User: The target is GTP pyrophosphokinase from Acidobacteriota.

Target sequence: MLAILRAATFAASAHVGQTRKGLPDPYINHPLRVAHLAAQAELGEDAVVAALLHDVVEDTTLTWDDLRLAGFTERAIALARLLTKWWESGDDDNERDKATYYARILADRDATLLKLLDRTDNLQDLVRIVAARRDFAEKYLKKTRREFAPLLERCDNTYVLQAFRERLTALESALDRRR

Starting minibinder: MKITREEYREEKYRIRKEARRIFRNGVSPAGAQAIINAYRIIIAYLKSQLSDDDDDDDDDDEDDDEFIAELRRMQ

All structures and binding changes here are computed, not measured. Is the binder replacement Ala34Val likely to hurt the interaction?

Reply: No, it is predicted to help greatly, and this variant becomes the template. On binder helix 2, alanine only grazes target Ala8, Ala12, Ile28 and Leu32, whereas valine settles against Ala8 and Ala12, probably filling a shallow nonpolar hollow. Binder Ile41 and Tyr45 also gain target Ile4, while binder Glu11 loses its hydrogen bond to the target's Met1 backbone.

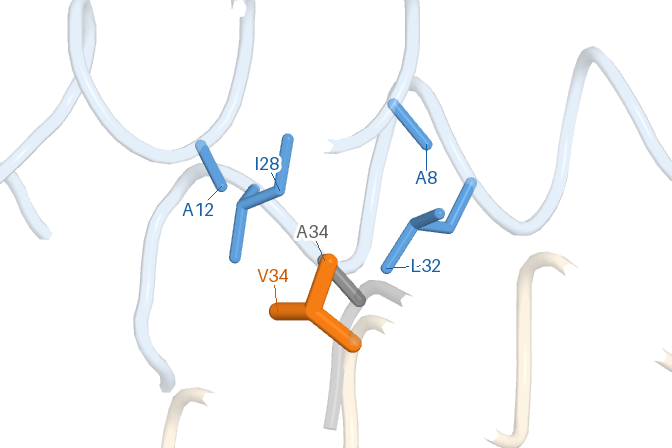
Ala34Val, with the old side chain gray, the new one orange, and target Ala8, Ala12, Ile28 and Leu32 blue. These views use one predicted model apiece and draw its polar contacts as dashes; the text goes by what most predictions agree on, which may be fewer bonds.

User: Choose one label for Ile15Leu with Arg40Lys: beneficial, detrimental or neutral.

Reply: Neutral in the prediction, so the template stays. On helix 1, Ile15 rests on target Leu5, while leucine finds no lasting partner. On helix 2, either positive side chain at position 40 only skims target His36.

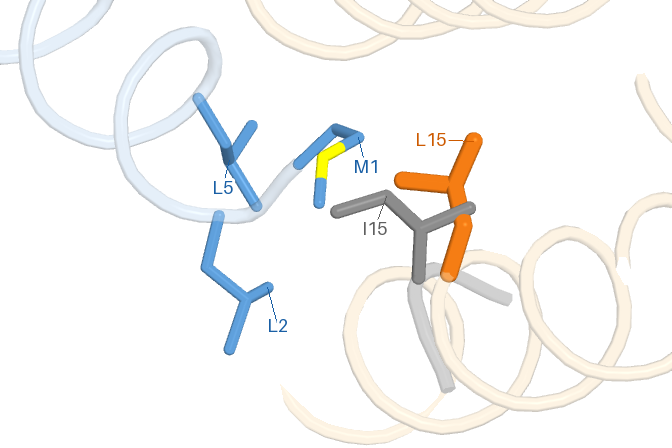
Ile15Leu beside target Met1, Leu2 and Leu5.

User: Does the variant with Glu18Lys, Ile35Tyr and Tyr45Ile bind less or more avidly than the template?

Reply: Far less avidly, by prediction. In the template, Glu18 lies against target Leu2 and Leu5, Ile35 brushes target Leu5 and Thr9, and Tyr45 meets target Ile4, Gly44 and Glu45. The variant cannot be placed reliably, so its contacts are unknown and no single replacement takes the blame.

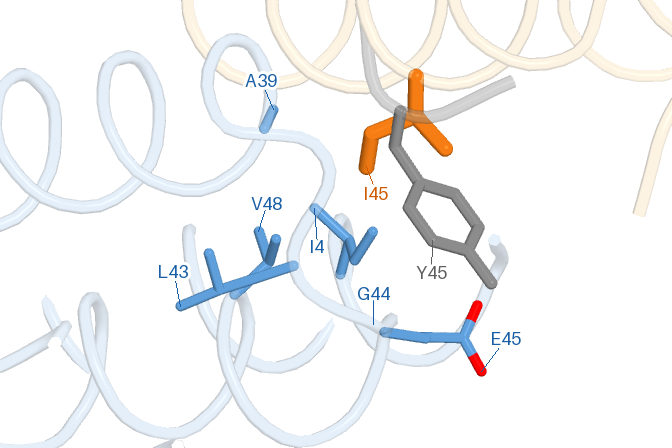
Tyr45Ile with target Ile4, Gly44, Glu45 and their neighbours.

User: Is Glu11Ile likely to hurt?

Reply: Yes, the predicted loss is large. Glutamate on helix 1 hardly reaches target Met1, while isoleucine leans on it. That added nonpolar contact does not explain the loss.

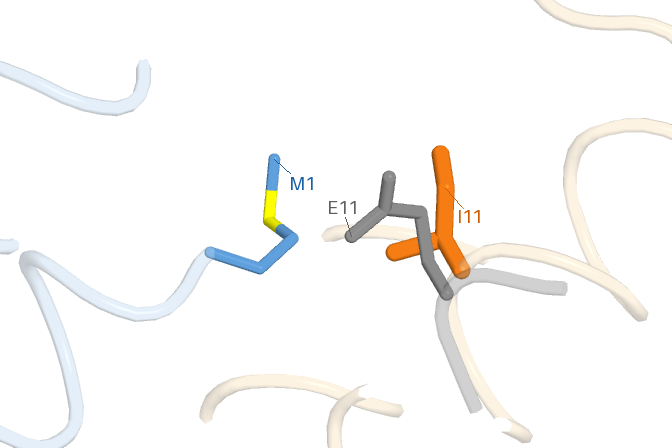
Glu11Ile beside target Met1.

User: Is Ala44Leu beneficial, detrimental or neutral?

Reply: Detrimental, as modelled. Leucine on helix 2 presses against target His36, Ala39 and Gln40, which alanine only skims. Helix 1 gains contacts, but binder Ile41 and Tyr45 lose target Ile4, suggesting that the bulk shifts how helix 2 sits.

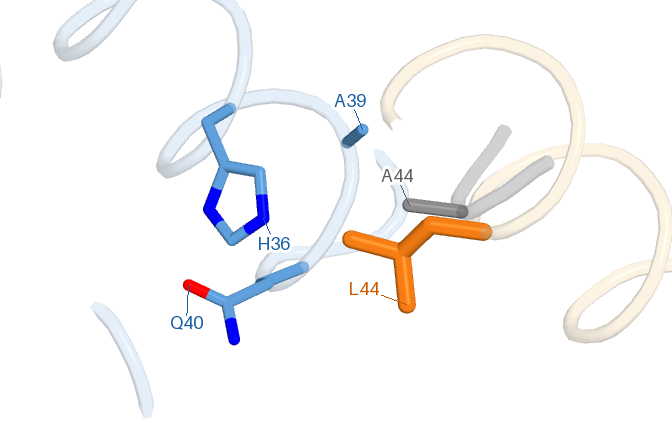
Ala44Leu with target His36, Ala39 and Gln40.

User: Does the Tyr45Trp variant bind less or more avidly?

Reply: Much less avidly, in the prediction. Tryptophan keeps target Gly44 and Glu45, adds Met1 and Ala39, and hydrogen-bonds to the Leu43 backbone, but gives up tyrosine's contact with target Ile4. The larger ring may fit this part of the surface poorly despite its reach.

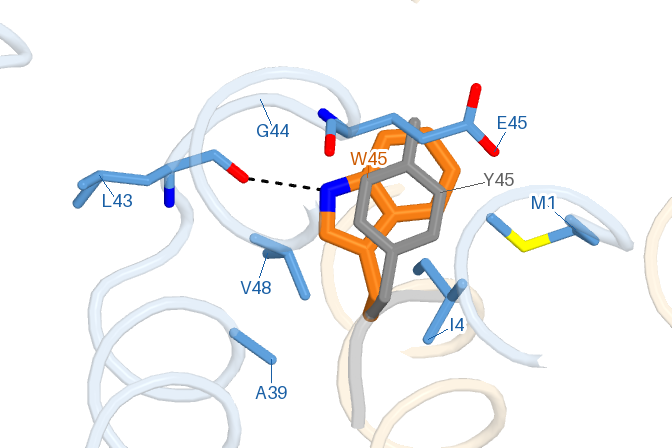
Tyr45Trp among target Met1, Ile4, Ala39, Leu43, Gly44 and Glu45.

User: Are Glu11Lys, Ile15Leu and Asn37Ala together likely to hurt?

Reply: No, they are expected to help, and all enter the template. Lys11 lies against target Met1, which glutamate only grazes. Position 15 moves from target Leu5 to Met1, and Ala37 on helix 2 keeps asparagine's contact with target Leu32 without the polar amide. Binder Glu18 loses target Leu2 and Leu5. Since Ile15Leu is neutral alongside Arg40Lys, the other replacements may matter more, but neither is isolated.

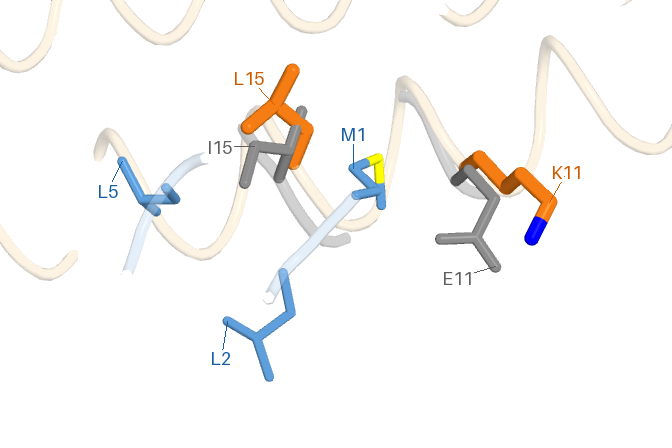
Ile15Leu and Glu11Lys with target Met1, Leu2 and Leu5.

User: Which label fits Leu15His with Ala37Arg: beneficial, detrimental or neutral?

Reply: Neutral, as computed, leaving the template unchanged. Position 15 trades target Met1 for Leu2, and arginine, like alanine, meets target Leu32. Both binder positions seem tolerant of quite different chemistry.

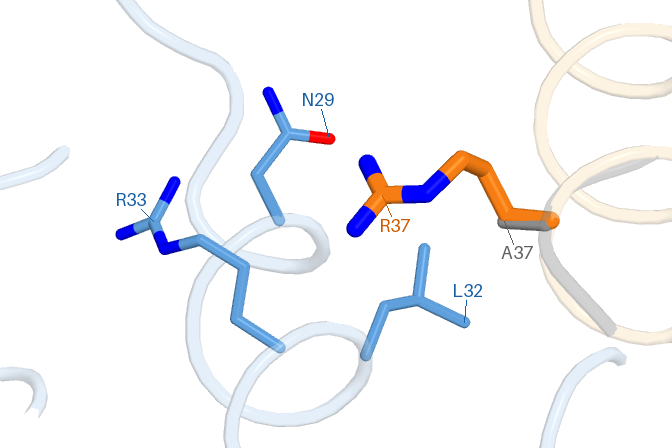
Ala37Arg near target Asn29, Leu32 and Arg33.

User: With Ile22Met, Ile41Leu and Ile42Met, is binding less or more avid?

Reply: Far less avid, by prediction. Met22 on helix 1 moves closer to target Leu5. On helix 2, Leu41 exchanges target Leu32 for Val48 and Leu52, and Met42 keeps target Met1 and Ile4 but loses Leu5. Binder Val34 also leaves target Ala8. All the side chains remain nonpolar, so shape is the likely problem.

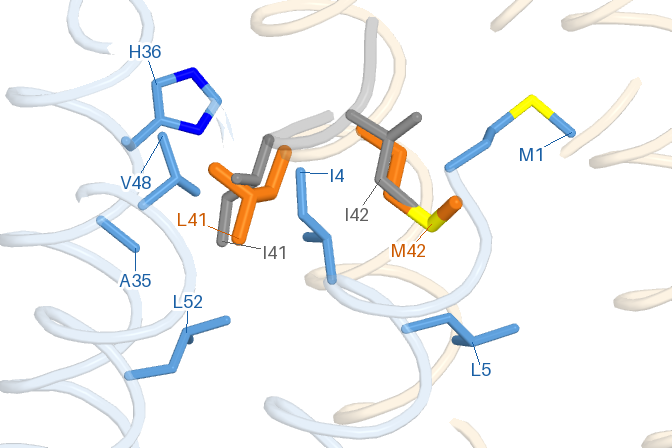
Ile41Leu and Ile42Met with target Met1, Ile4, Leu5, Ala35, His36, Val48 and Leu52.

User: Would Leu46Met hurt the interaction?

Reply: No, predicted binding stays about the same, and the template keeps leucine. Leu46 on helix 2 scarcely reaches target Met1 and methionine makes no stable contact, so there seems little to lose.

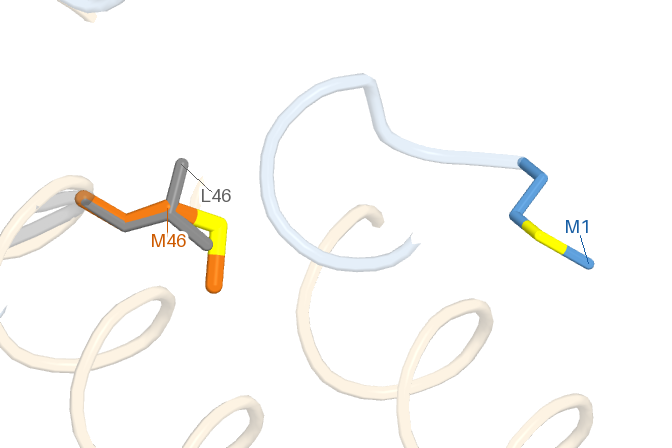
Leu46Met beside target Met1.

User: Is Val34Ser with Ala44Val beneficial, detrimental or neutral?

Reply: Strongly detrimental, as modelled. Small, polar serine only brushes target Ala8 and Ala12, where valine sits snugly. Val44 engages target Ala39 and Gln40 more closely than alanine, while binder Ile41 loses target Ile4, as with Ala44Leu. Both an emptied hollow and crowding could contribute.

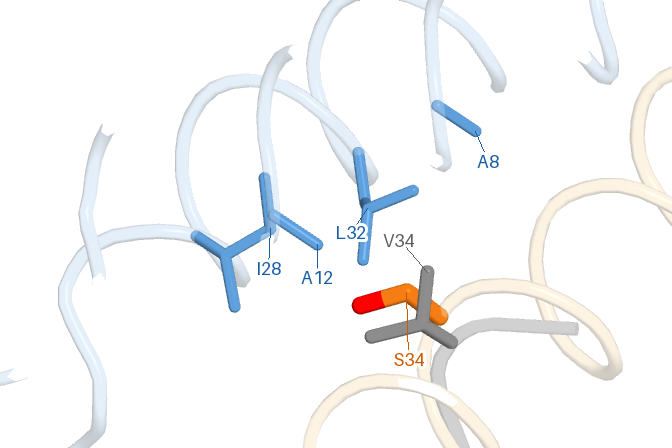
Val34Ser with target Ala8, Ala12, Ile28 and Leu32.

User: Does the variant with Ala38Leu and Ile41Leu bind less or more avidly?

Reply: Much less avidly, according to the prediction. Position 38 on helix 2 stays only loosely in touch with the target despite its added bulk. Leu41 again loses target Leu32 and reaches Leu52, while binder Val34 loses target Ala8 and Ala12. A new hydrogen bond from binder Gln33 to target Asn29 apparently cannot offset the disturbed fit.

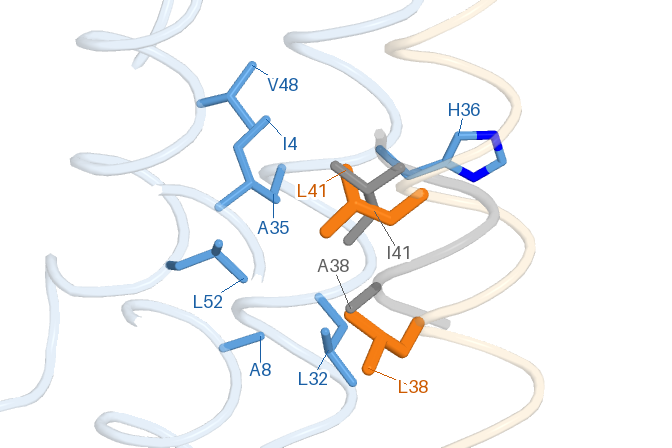
Ile41Leu and Ala38Leu among target Ile4, Ala8, Leu32, Ala35, His36 and Leu52.

User: Is Ile41Asp likely to hurt?

Reply: Yes, it is predicted to hurt severely. Isoleucine nestles among target Ile4, Leu32, Ala35 and His36, while the aspartate variant has no dependable bound arrangement. Burying a negative charge in this largely nonpolar pocket is probably costly.

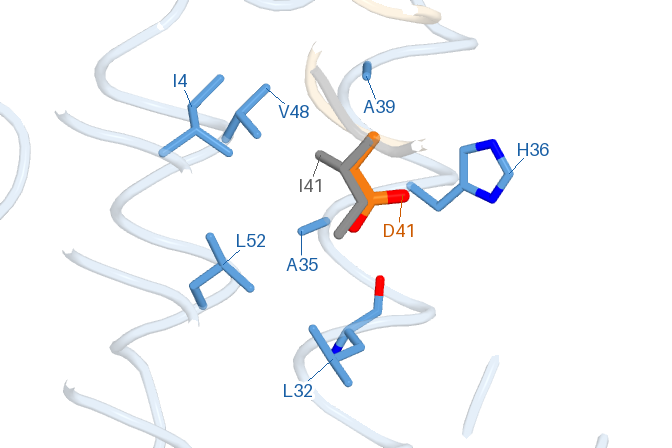
Ile41Asp laid onto the template's pose, with target Ile4, Leu32, Ala35 and His36.

User: Choose a label for Arg14Gln: beneficial, detrimental or neutral.

Reply: Neutral, by prediction, so the template stands. Arginine on helix 1 only grazes target Met1 and glutamine has no persistent partner, suggesting that this charge contributes little.

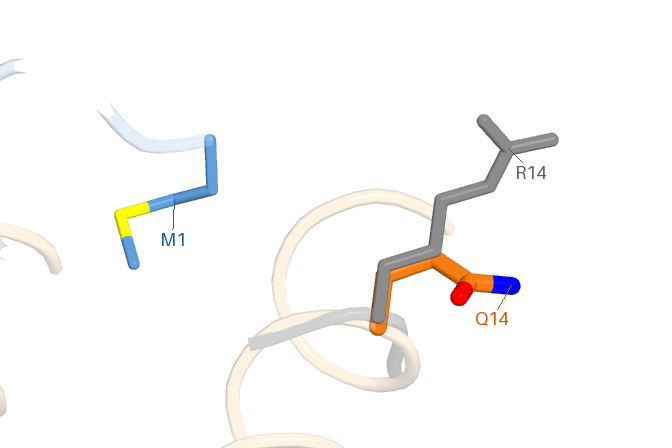
Arg14Gln beside target Met1.

User: Does the variant with Ala19Ile and Gly31Met bind less or more avidly?

Reply: More avidly, as computed, and it becomes the template. Neither original residue holds a target contact. Met31 on helix 2 now lies across target Thr9 and Ala12, while Ile19 on helix 1 just reaches target Leu5. Binder Val34 adds target Ile28 and Leu32, and binder Ile35 adds target Leu5. A broader nonpolar patch plausibly explains the gain, though neither replacement is tested alone.

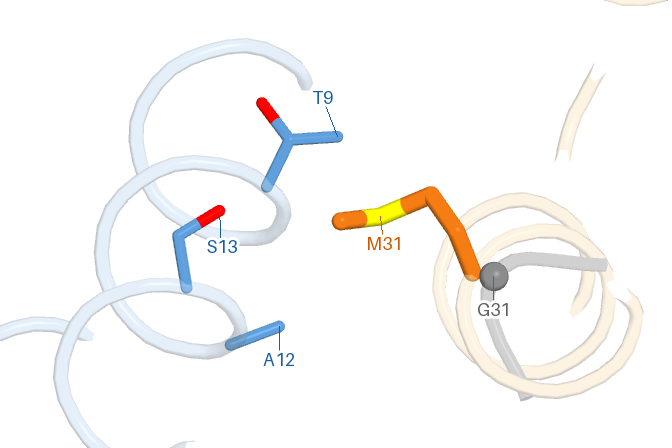
Gly31Met with target Thr9, Ala12 and Ser13.

User: Are Ile41Phe and Ala44Gly together likely to hurt?

Reply: Yes, modelled binding falls sharply. Phenylalanine gains target Ile4 and Val48 but loses Leu32, and glycine gives up alanine's light touch on target His36, Ala39 and Gln40. Binder Tyr45 also loses target Gly44 and Glu45. The ring may displace the helix, and glycine may make it less stable.

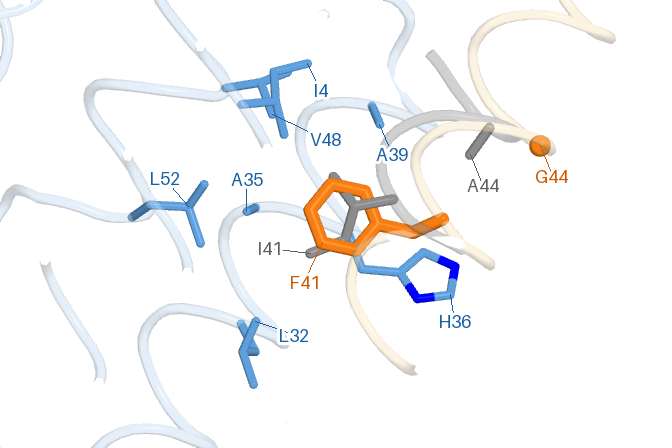
Ile41Phe and Ala44Gly among target Ile4, Leu32, Ala35, His36, Ala39 and Val48.

User: Is Ile22Met with Ile41Val beneficial, detrimental or neutral?

Reply: Neutral in the prediction, so neither is kept. Met22, like isoleucine, only skims target Leu5. Val41 retains target Ala35 and His36 but loses Leu32, so losing that contact is not necessarily harmful. Valine branches next to the backbone as isoleucine does, which may suit the pocket better than leucine or phenylalanine.

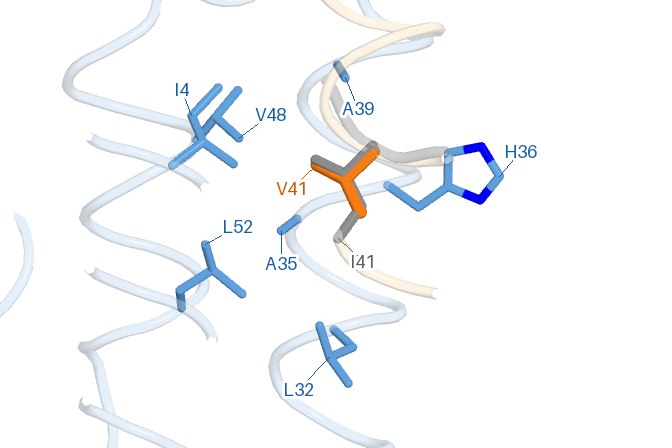
Ile41Val with target Ile4, Leu32, Ala35 and His36.

User: Which design comes out best, and what does this target want from a binder?

Reply: The best carries Glu11Lys, Ile15Leu, Ala19Ile, Gly31Met, Ala34Val and Asn37Ala. It is predicted to bind far better than the start, with a confidently modelled interface.

Final sequence: MKITREEYREKKYRLRKEIRRIFRNGVSPAMAQVIIAAYRIIIAYLKSQLSDDDDDDDDDDEDDDEFIAELRRMQ

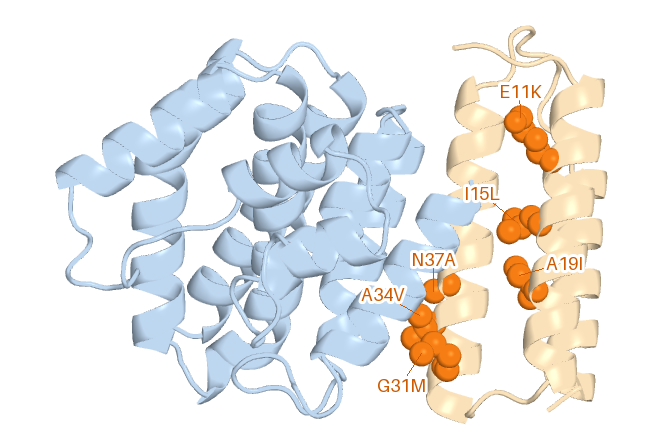
The final complex, with the target pale blue, the binder pale orange, and side chains that differ from the start as orange spheres.

The predictions favor a closely fitted, mostly nonpolar face on binder helix 2. The clearest gain is valine at 34, against target Ala8, Ala12, Ile28 and Leu32. Position 41 suits isoleucine or valine against target Ala35 and His36, and position 45 prefers tyrosine to tryptophan beside target Ile4, Gly44 and Glu45. Binder Ile42 covers target Met1, Ile4 and Leu5, and binder Ile35 meets target Leu5 and Thr9. Met31, over target Thr9 and Ala12, and Lys11, against target Met1, belong to favorable combinations. Binder positions 14, 15, 37, 40 and 46 appear more forgiving.

The predictions disfavor aspartate at 41, leucine in place of the small Ala44, and isoleucine at 11. Combined replacements also caution against serine at 34, leucine at 38, leucine or phenylalanine at 41, and valine or glycine at 44. Extra contact alone is a poor guide, and bulk seems to help only where it preserves the fit of helix 2.